Side-chain changes in a minibinder against a Pseudomonadota lysozyme

The binder covers a lysozyme surface built largely from loops and edged by helices, where aromatic and other nonpolar side chains lie among polar and charged ones. All structures and binding outcomes here are computed, and none has been tested by experiment.

Target sequence: MLKNVIQTAIEPALALLPARMKSKKAVVMMLAIGLQESRFIHRRQIKGPARGLWQFESGGGVRGVLNFHTTAHLAKNIALERIGTADRAAIYNALEHDDVLAAVFARLLLWTDPRSLPVLGDVQAAWDLYLRTWRPGKPHRHTWDALYQQALKAVADYE

Starting binder, a helical protein of 64 residues: QLTAEEQDRAFLRRMIESILRRARATDDPAERRRILEEARDIVKNKYADDAGLREWALRLLAEQ

A model of the two together, with the target as the first chain:
């Protein structure tokens, strides 16, 4: 499962972004957050607005990425190329099934935090970054440690 | 065609120029200082592994 997500979504997404944004630390964060948000199974929040494998909301993470002035042009240009528009509502709807675009937005949302990405293995720093960027309404901390370890293992095994 | 290092430098320059434009457009002196402080933090944190690029970028920010 996680190997497929790396191959089909995360690697293609990072290939569309500046090389500075590509690292094992970024892949670990993207895997851990996707596992926490959807298990990489659920693309639509039941009775709620979150969409795609990283559970974006139009006025939340999508707007956050599109308003980050230093990288907004990257997000818009990639959306234009992939779905023919940079309209926020259209992007939000596309994230439900365009996993590459969703991964692009996940990586760009992580970039909006000014800190370095957590060193591999620092599970608490990883959790804190997730909270600052995704701002989950109900942060289910008790699942995080196991899911973070799965993300670490998947990256270590991928090479 | 740019090398990976030239691409990284170009991206960093573009980022700094965008931040400086935002700072200049901000009327509140305290908010302008906060924008520049955040920019220095971004450079120090995201480019910690490359002293040359980090120092170069910090100098560009300081020249404002």

Every change is made in the binder. Each variant is compared with the baseline, the best design up to that point, which is initially the starting binder.

(1) D8Q and N45Q are made together. In helix 1, D8 forms a salt bridge with target R20; in helix 2, N45 hydrogen-bonds to target P114 and S116. Per the model, the pair probably lowers affinity sharply. No reliable binding arrangement emerges. Either the lost charge or the longer amide could be responsible.

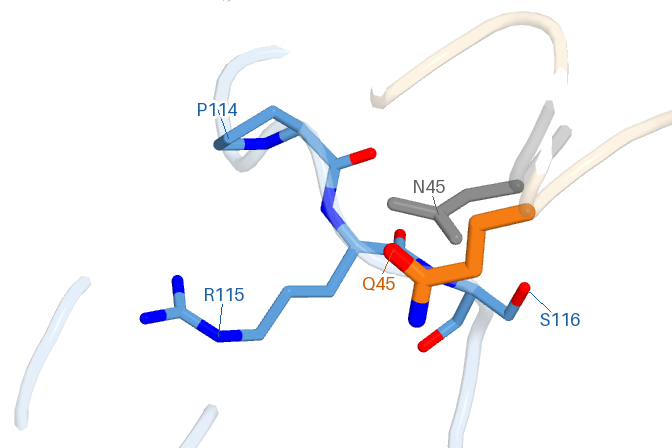
N45Q overlaid on the baseline pose near target P114, R115 and S116, with the old side chain gray, the new one orange and target residues blue. The close-ups each come from a single predicted structure, whose polar contacts are dashed; the text follows the consensus of the predictions, so the two can differ.

(2) R14Q and Y47N replace residues resting on target H73 and R20, respectively. The substitutions are predicted to reduce affinity greatly. The model cannot place this binder with confidence. Both side chains shrink, which may cost packing, but their effects are not separated here.

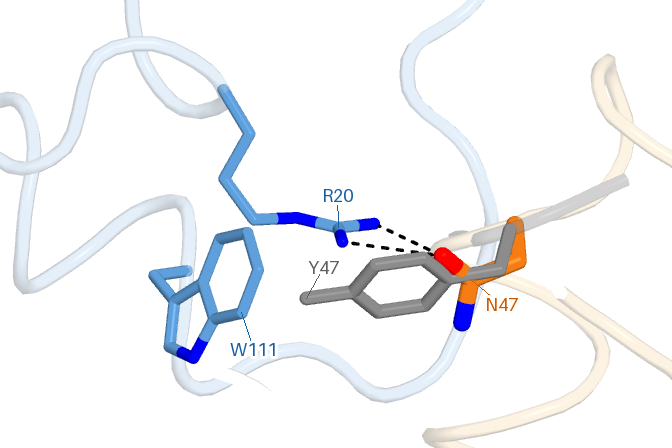
Y47N with target R20 and W111.

(3) D8N alone replaces the carboxylate paired with target R20 by a similarly sized amide. This binder should bind far less avidly than the baseline. Its placement is again uncertain. Since shape hardly changes, the negative charge is probably what matters, and its loss could suffice to explain variant 1.

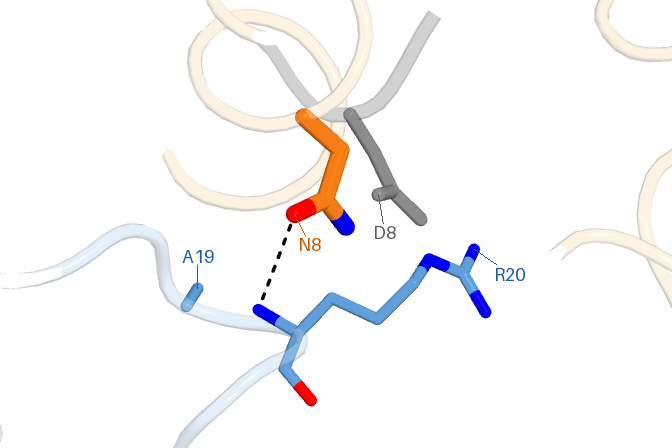
D8N with target A19 and R20.

(4) A39G removes a methyl group from helix 2, at a position with no persistent target contact. The result is probably a better binder, and it becomes the baseline. G39 also stays off the target, while binder S18 gains a hydrogen bond to the target H69 backbone and D8 loses packing against target R20 but keeps its salt bridge. Glycine usually destabilizes helices, so the benefit may come indirectly from adjusted helix packing.

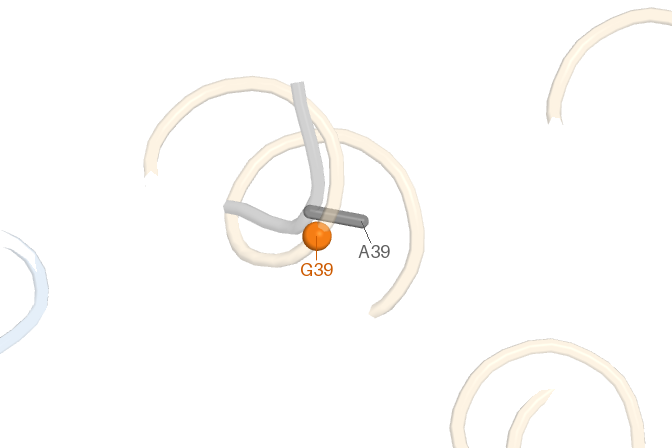
A39G, with no target residue close enough to be drawn.

(5) I19K puts a charge in helix 1 where isoleucine lies against target T70. The predicted effect is strongly unfavorable. K19 makes no lasting target contact, neighboring S18 loses its hold on target H69 and T70, and binder K46 loses its hydrogen bond to target W111. A branched nonpolar side chain seems to suit the threonine better than a flexible, charged one.

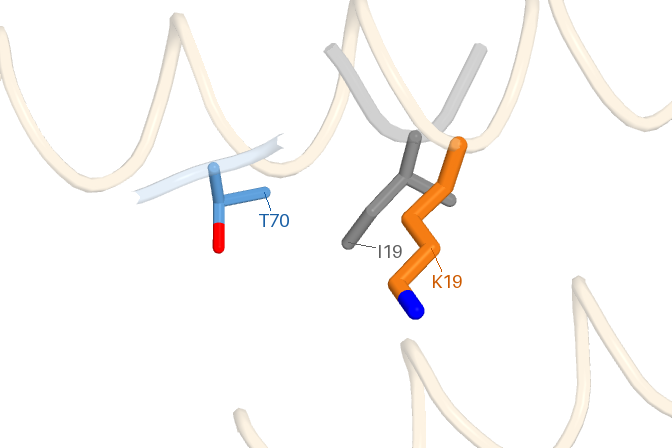
I19K with target T70.

(6) D50I alters a loop residue that only grazes target R20. Per the model, affinity probably falls steeply. I50 remains marginal to the interface, but binder K46 loses its hydrogen bond to the target W111 backbone. Direct contacts explain little; aspartate may support the loop's shape or complement the nearby arginine's charge.

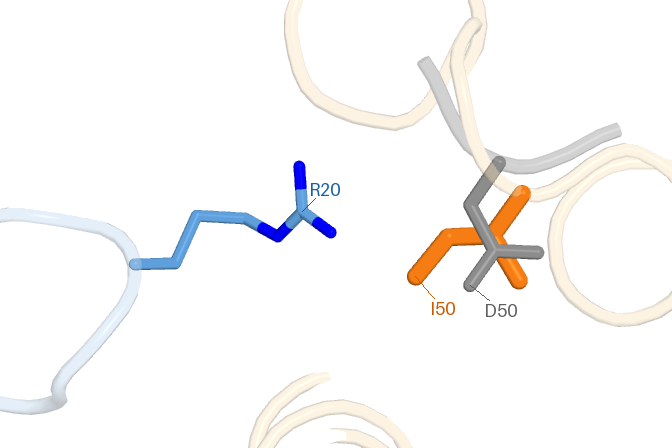
D50I with target R20.

(7) R14Q is now made alone, replacing an arginine that rests on and hydrogen-bonds to target H73. The substitution is predicted to be about neutral and is not kept. Q14 still lies against H73 and bonds to the target T70 backbone instead, apparently a fair exchange. This points to Y47N as the likelier problem in variant 2, although the baseline differs.

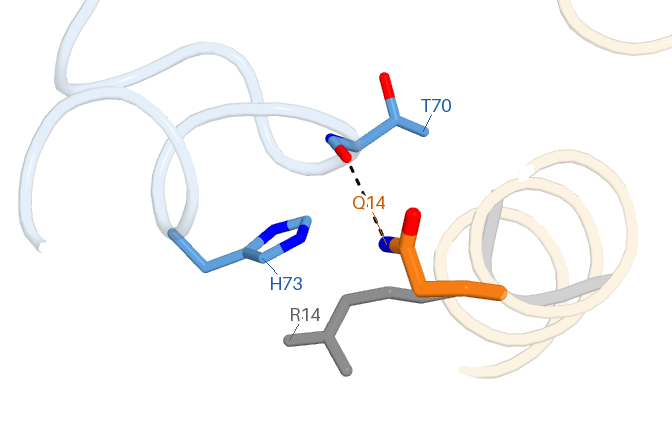
R14Q with target T70 and H73.

(8) D41L and N45H both fall in helix 2. D41 skims target P114, while N45 hydrogen-bonds to target P114 and S116 and lies against R115. This binder should bind about as avidly as the baseline, which stands. L41 stays peripheral. H45 gives up the P114 bond but packs on P114 and R115 and retains the main-chain bond to S116, so packing may offset the loss.

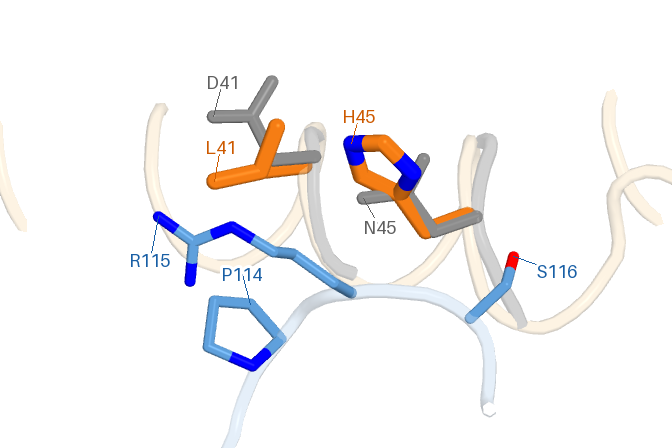
N45H and D41L with target P114, R115 and S116.

(9) L53F enlarges a helix 3 residue that has no regular contact with the target. The variant is probably a much worse binder. F53 makes no such contact either, yet binder R14 leaves target H73 and S18 loses its bond to target H69. The rigid ring may crowd the helical bundle and displace helix 1.

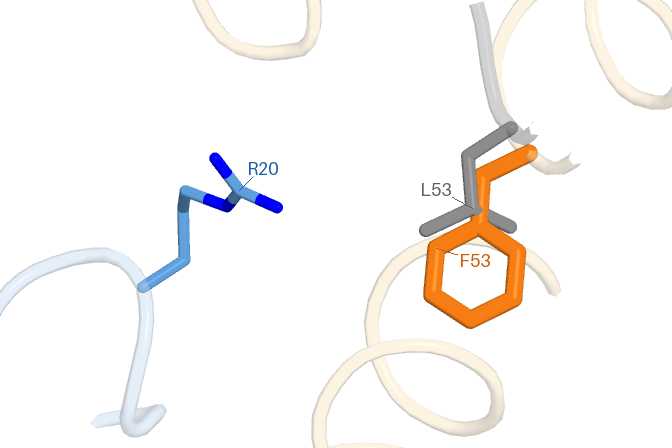
L53F with target R20.

(10) I42M and K46A are combined in helix 2. I42 sits against target P114; K46 hydrogen-bonds to target R20 and the backbone of W111 and D113, and lies against W111 and P114. The pair is predicted to be highly unfavorable. No dependable complex is obtained. Alanine cannot replace lysine's side-chain bonds, a plausible cause, though this variant cannot separate the changes.

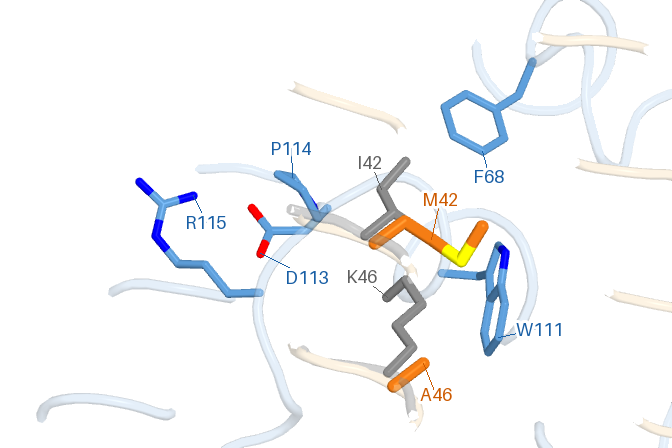
K46A and I42M overlaid on the baseline pose, with target F68, W111, D113, P114 and R115.

(11) L53M returns to the helix 3 leucine that lies off the interface. Per the model, affinity probably changes little, so leucine stays. M53 remains off the target, although binder D8 and F11 gain packing against target R20. Flexible methionine presumably fits a space that phenylalanine strains.

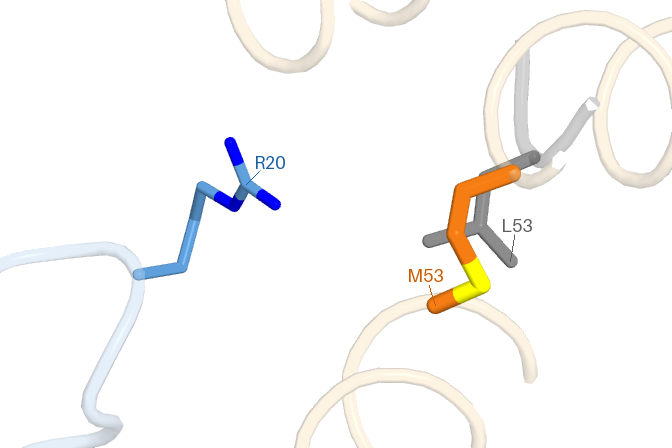
L53M with target R20.

(12) D8Y and K46R replace the salt-bridge partner of target R20 and the lysine bonded to the backbone of target W111 and D113. The substitutions are expected to reduce affinity severely. The binder has no well-defined position. Losing the charge at position 8 could suffice, as in variant 3, so the effect of arginine at 46 remains unknown.

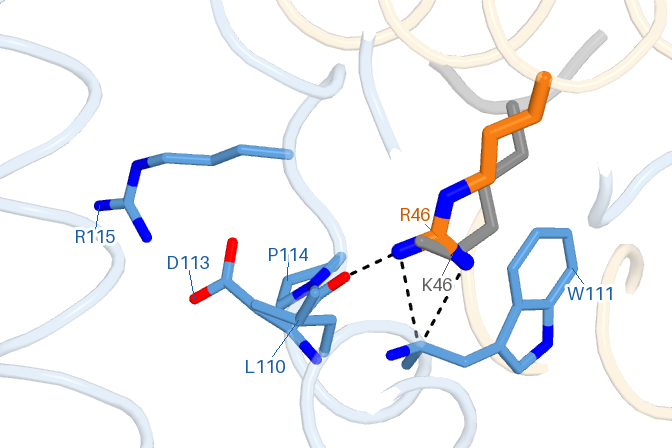
K46R with target L110, W111, D113, P114 and R115.

(13) I42M alone replaces the isoleucine against target P114. This binder should bind more avidly than the baseline and replaces it. M42 keeps P114 and extends to target F68 and W111; binder E38 also meets P114, while K46 moves off it. The longer, unbranched side chain probably fills this nonpolar patch better. The result also implicates K46A in variant 10.

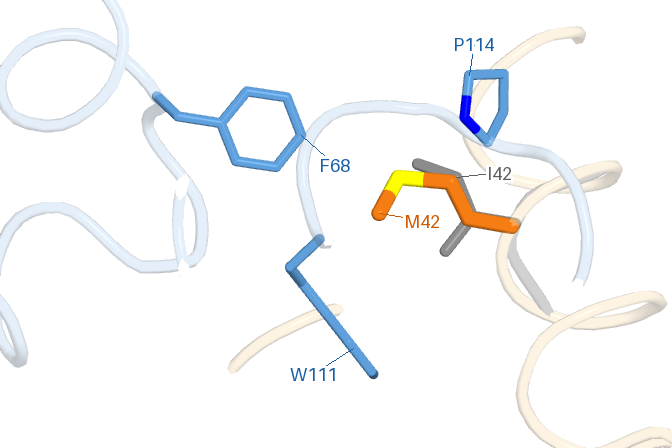
I42M with target F68, W111 and P114.

(14) S18A and D50I are paired. In helix 1, S18 bonds to the target H69 backbone and touches T70, while D50 now has no sustained target contact. This is probably a worse binder. A18 lies against H69 and T70 without the hydrogen bond, and I50 only brushes target R20. Given variant 6, D50I is the likelier cause.

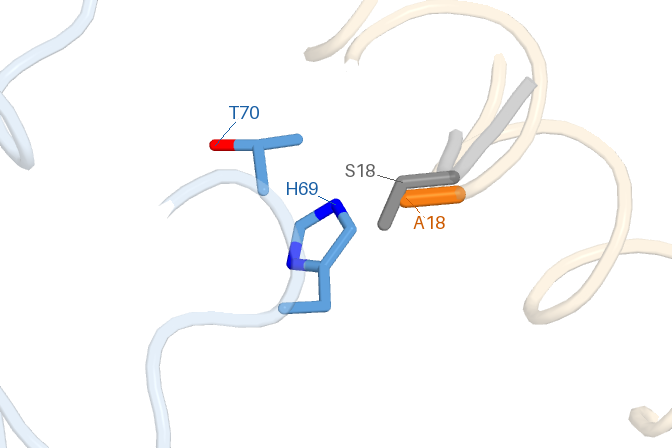
S18A with target H69 and T70.

(15) N45R replaces the asparagine bonded to target P114 and S116 and lying against R115. The computed effect is markedly unfavorable. R45 retains the S116 bond but loses the one to P114 and brings its positive charge close to R115. Binder M42 loses target W111 and P114, and E38 loses P114. Repulsion probably disturbs this edge, consistent with the tolerance of mostly uncharged histidine in variant 8.

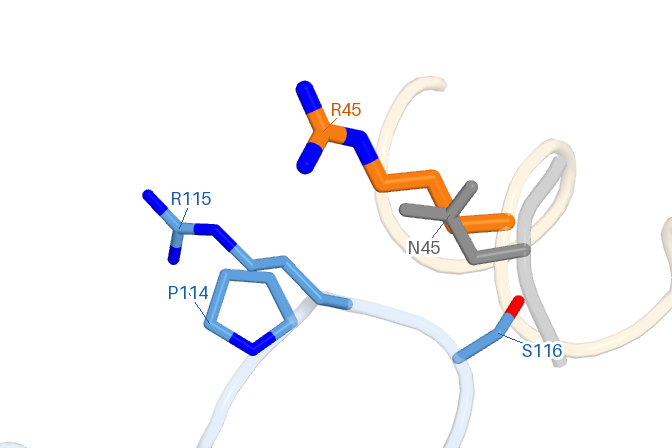
N45R with target P114, R115 and S116.

(16) S18A is now joined by R22K, also in helix 1. S18 bonds to target H69 and touches T70, and R22 rests on H69. Per the model, the pair probably boosts affinity, and both changes are carried forward. A18 keeps T70 without the hydrogen bond, and K22 keeps H69. The contacts do not explain the gain. Alanine's helix preference may help, but neither change is tested alone.

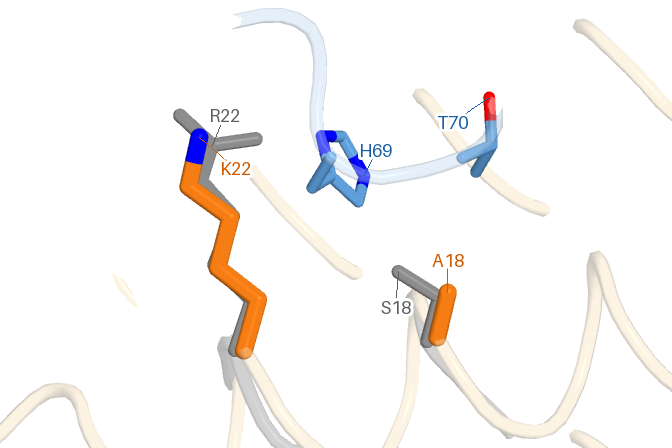
S18A and R22K with target H69 and T70.

(17) D8E lengthens the acidic partner of target R20 by a methylene group. The substitution is predicted to leave affinity essentially unchanged and is not adopted. E8 preserves the salt bridge and adds packing against R20. Set beside D8N, this suggests that charge matters more than exact length.

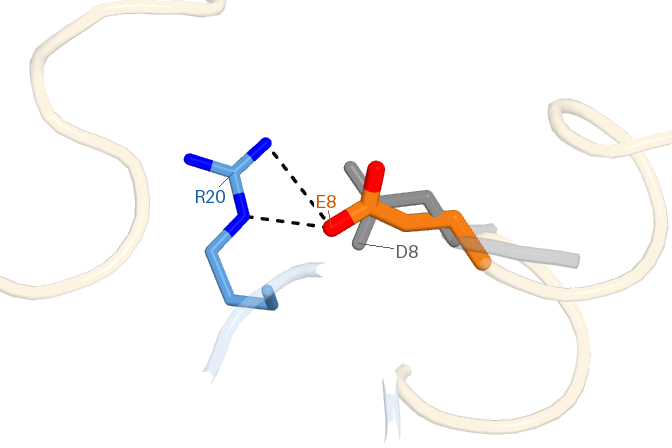
D8E with target R20.

(18) F11Q replaces the helix 1 ring nestled against target P18, M21 and W111. This binder should bind much less avidly than the baseline. Q11 retains only P18, and binder K46 loses its hydrogen bond to the target R115 backbone. A polar amide is probably a poor match for this hydrophobic surface.

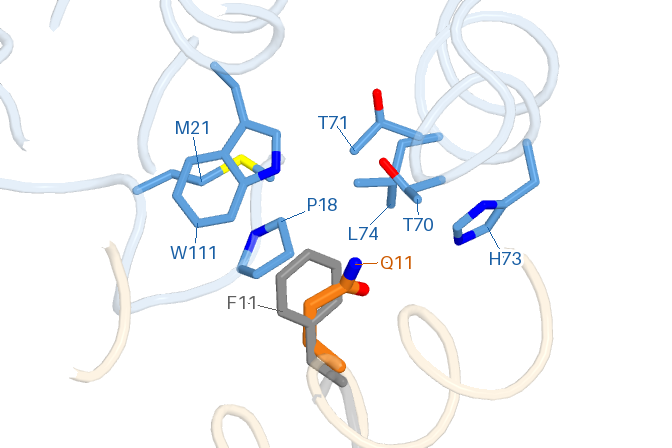
F11Q with target P18, M21, W111 and neighboring residues.

The best design overall is variant 16, which carries S18A, R22K, A39G and I42M. It is predicted to bind far better than the starting binder, with a confidently modelled interface.

Final sequence: QLTAEEQDRAFLRRMIEAILRKARATDDPAERRRILEEGRDMVKNKYADDAGLREWALRLLAEQ

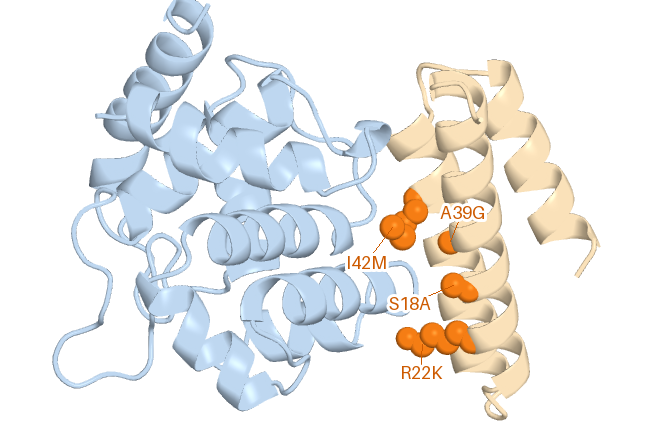
The final complex, with the target pale blue, the binder pale orange and side chains that differ from the start shown as orange spheres.

The predictions favor a binder that meets target R20 with aspartate or glutamate at position 8, supported by Y47 and D49. They favor nonpolar side chains at the other main contacts: F11 against target P18, M21 and W111, I19 against target T70, and M42 across target F68, W111 and P114. Lysine at binder position 46 appears important for bonding to the target backbone at W111, D113 and R115, and position 45 suits asparagine or possibly histidine. Binder position 14 accepts arginine or glutamine, A18 and K22 are favored as a pair, and G39 helps from outside the interface. The predictions argue against removing the charge at binder position 8, polar replacements at 11 or 19, arginine at 45 beside target R115, isoleucine at 50 and phenylalanine at 53.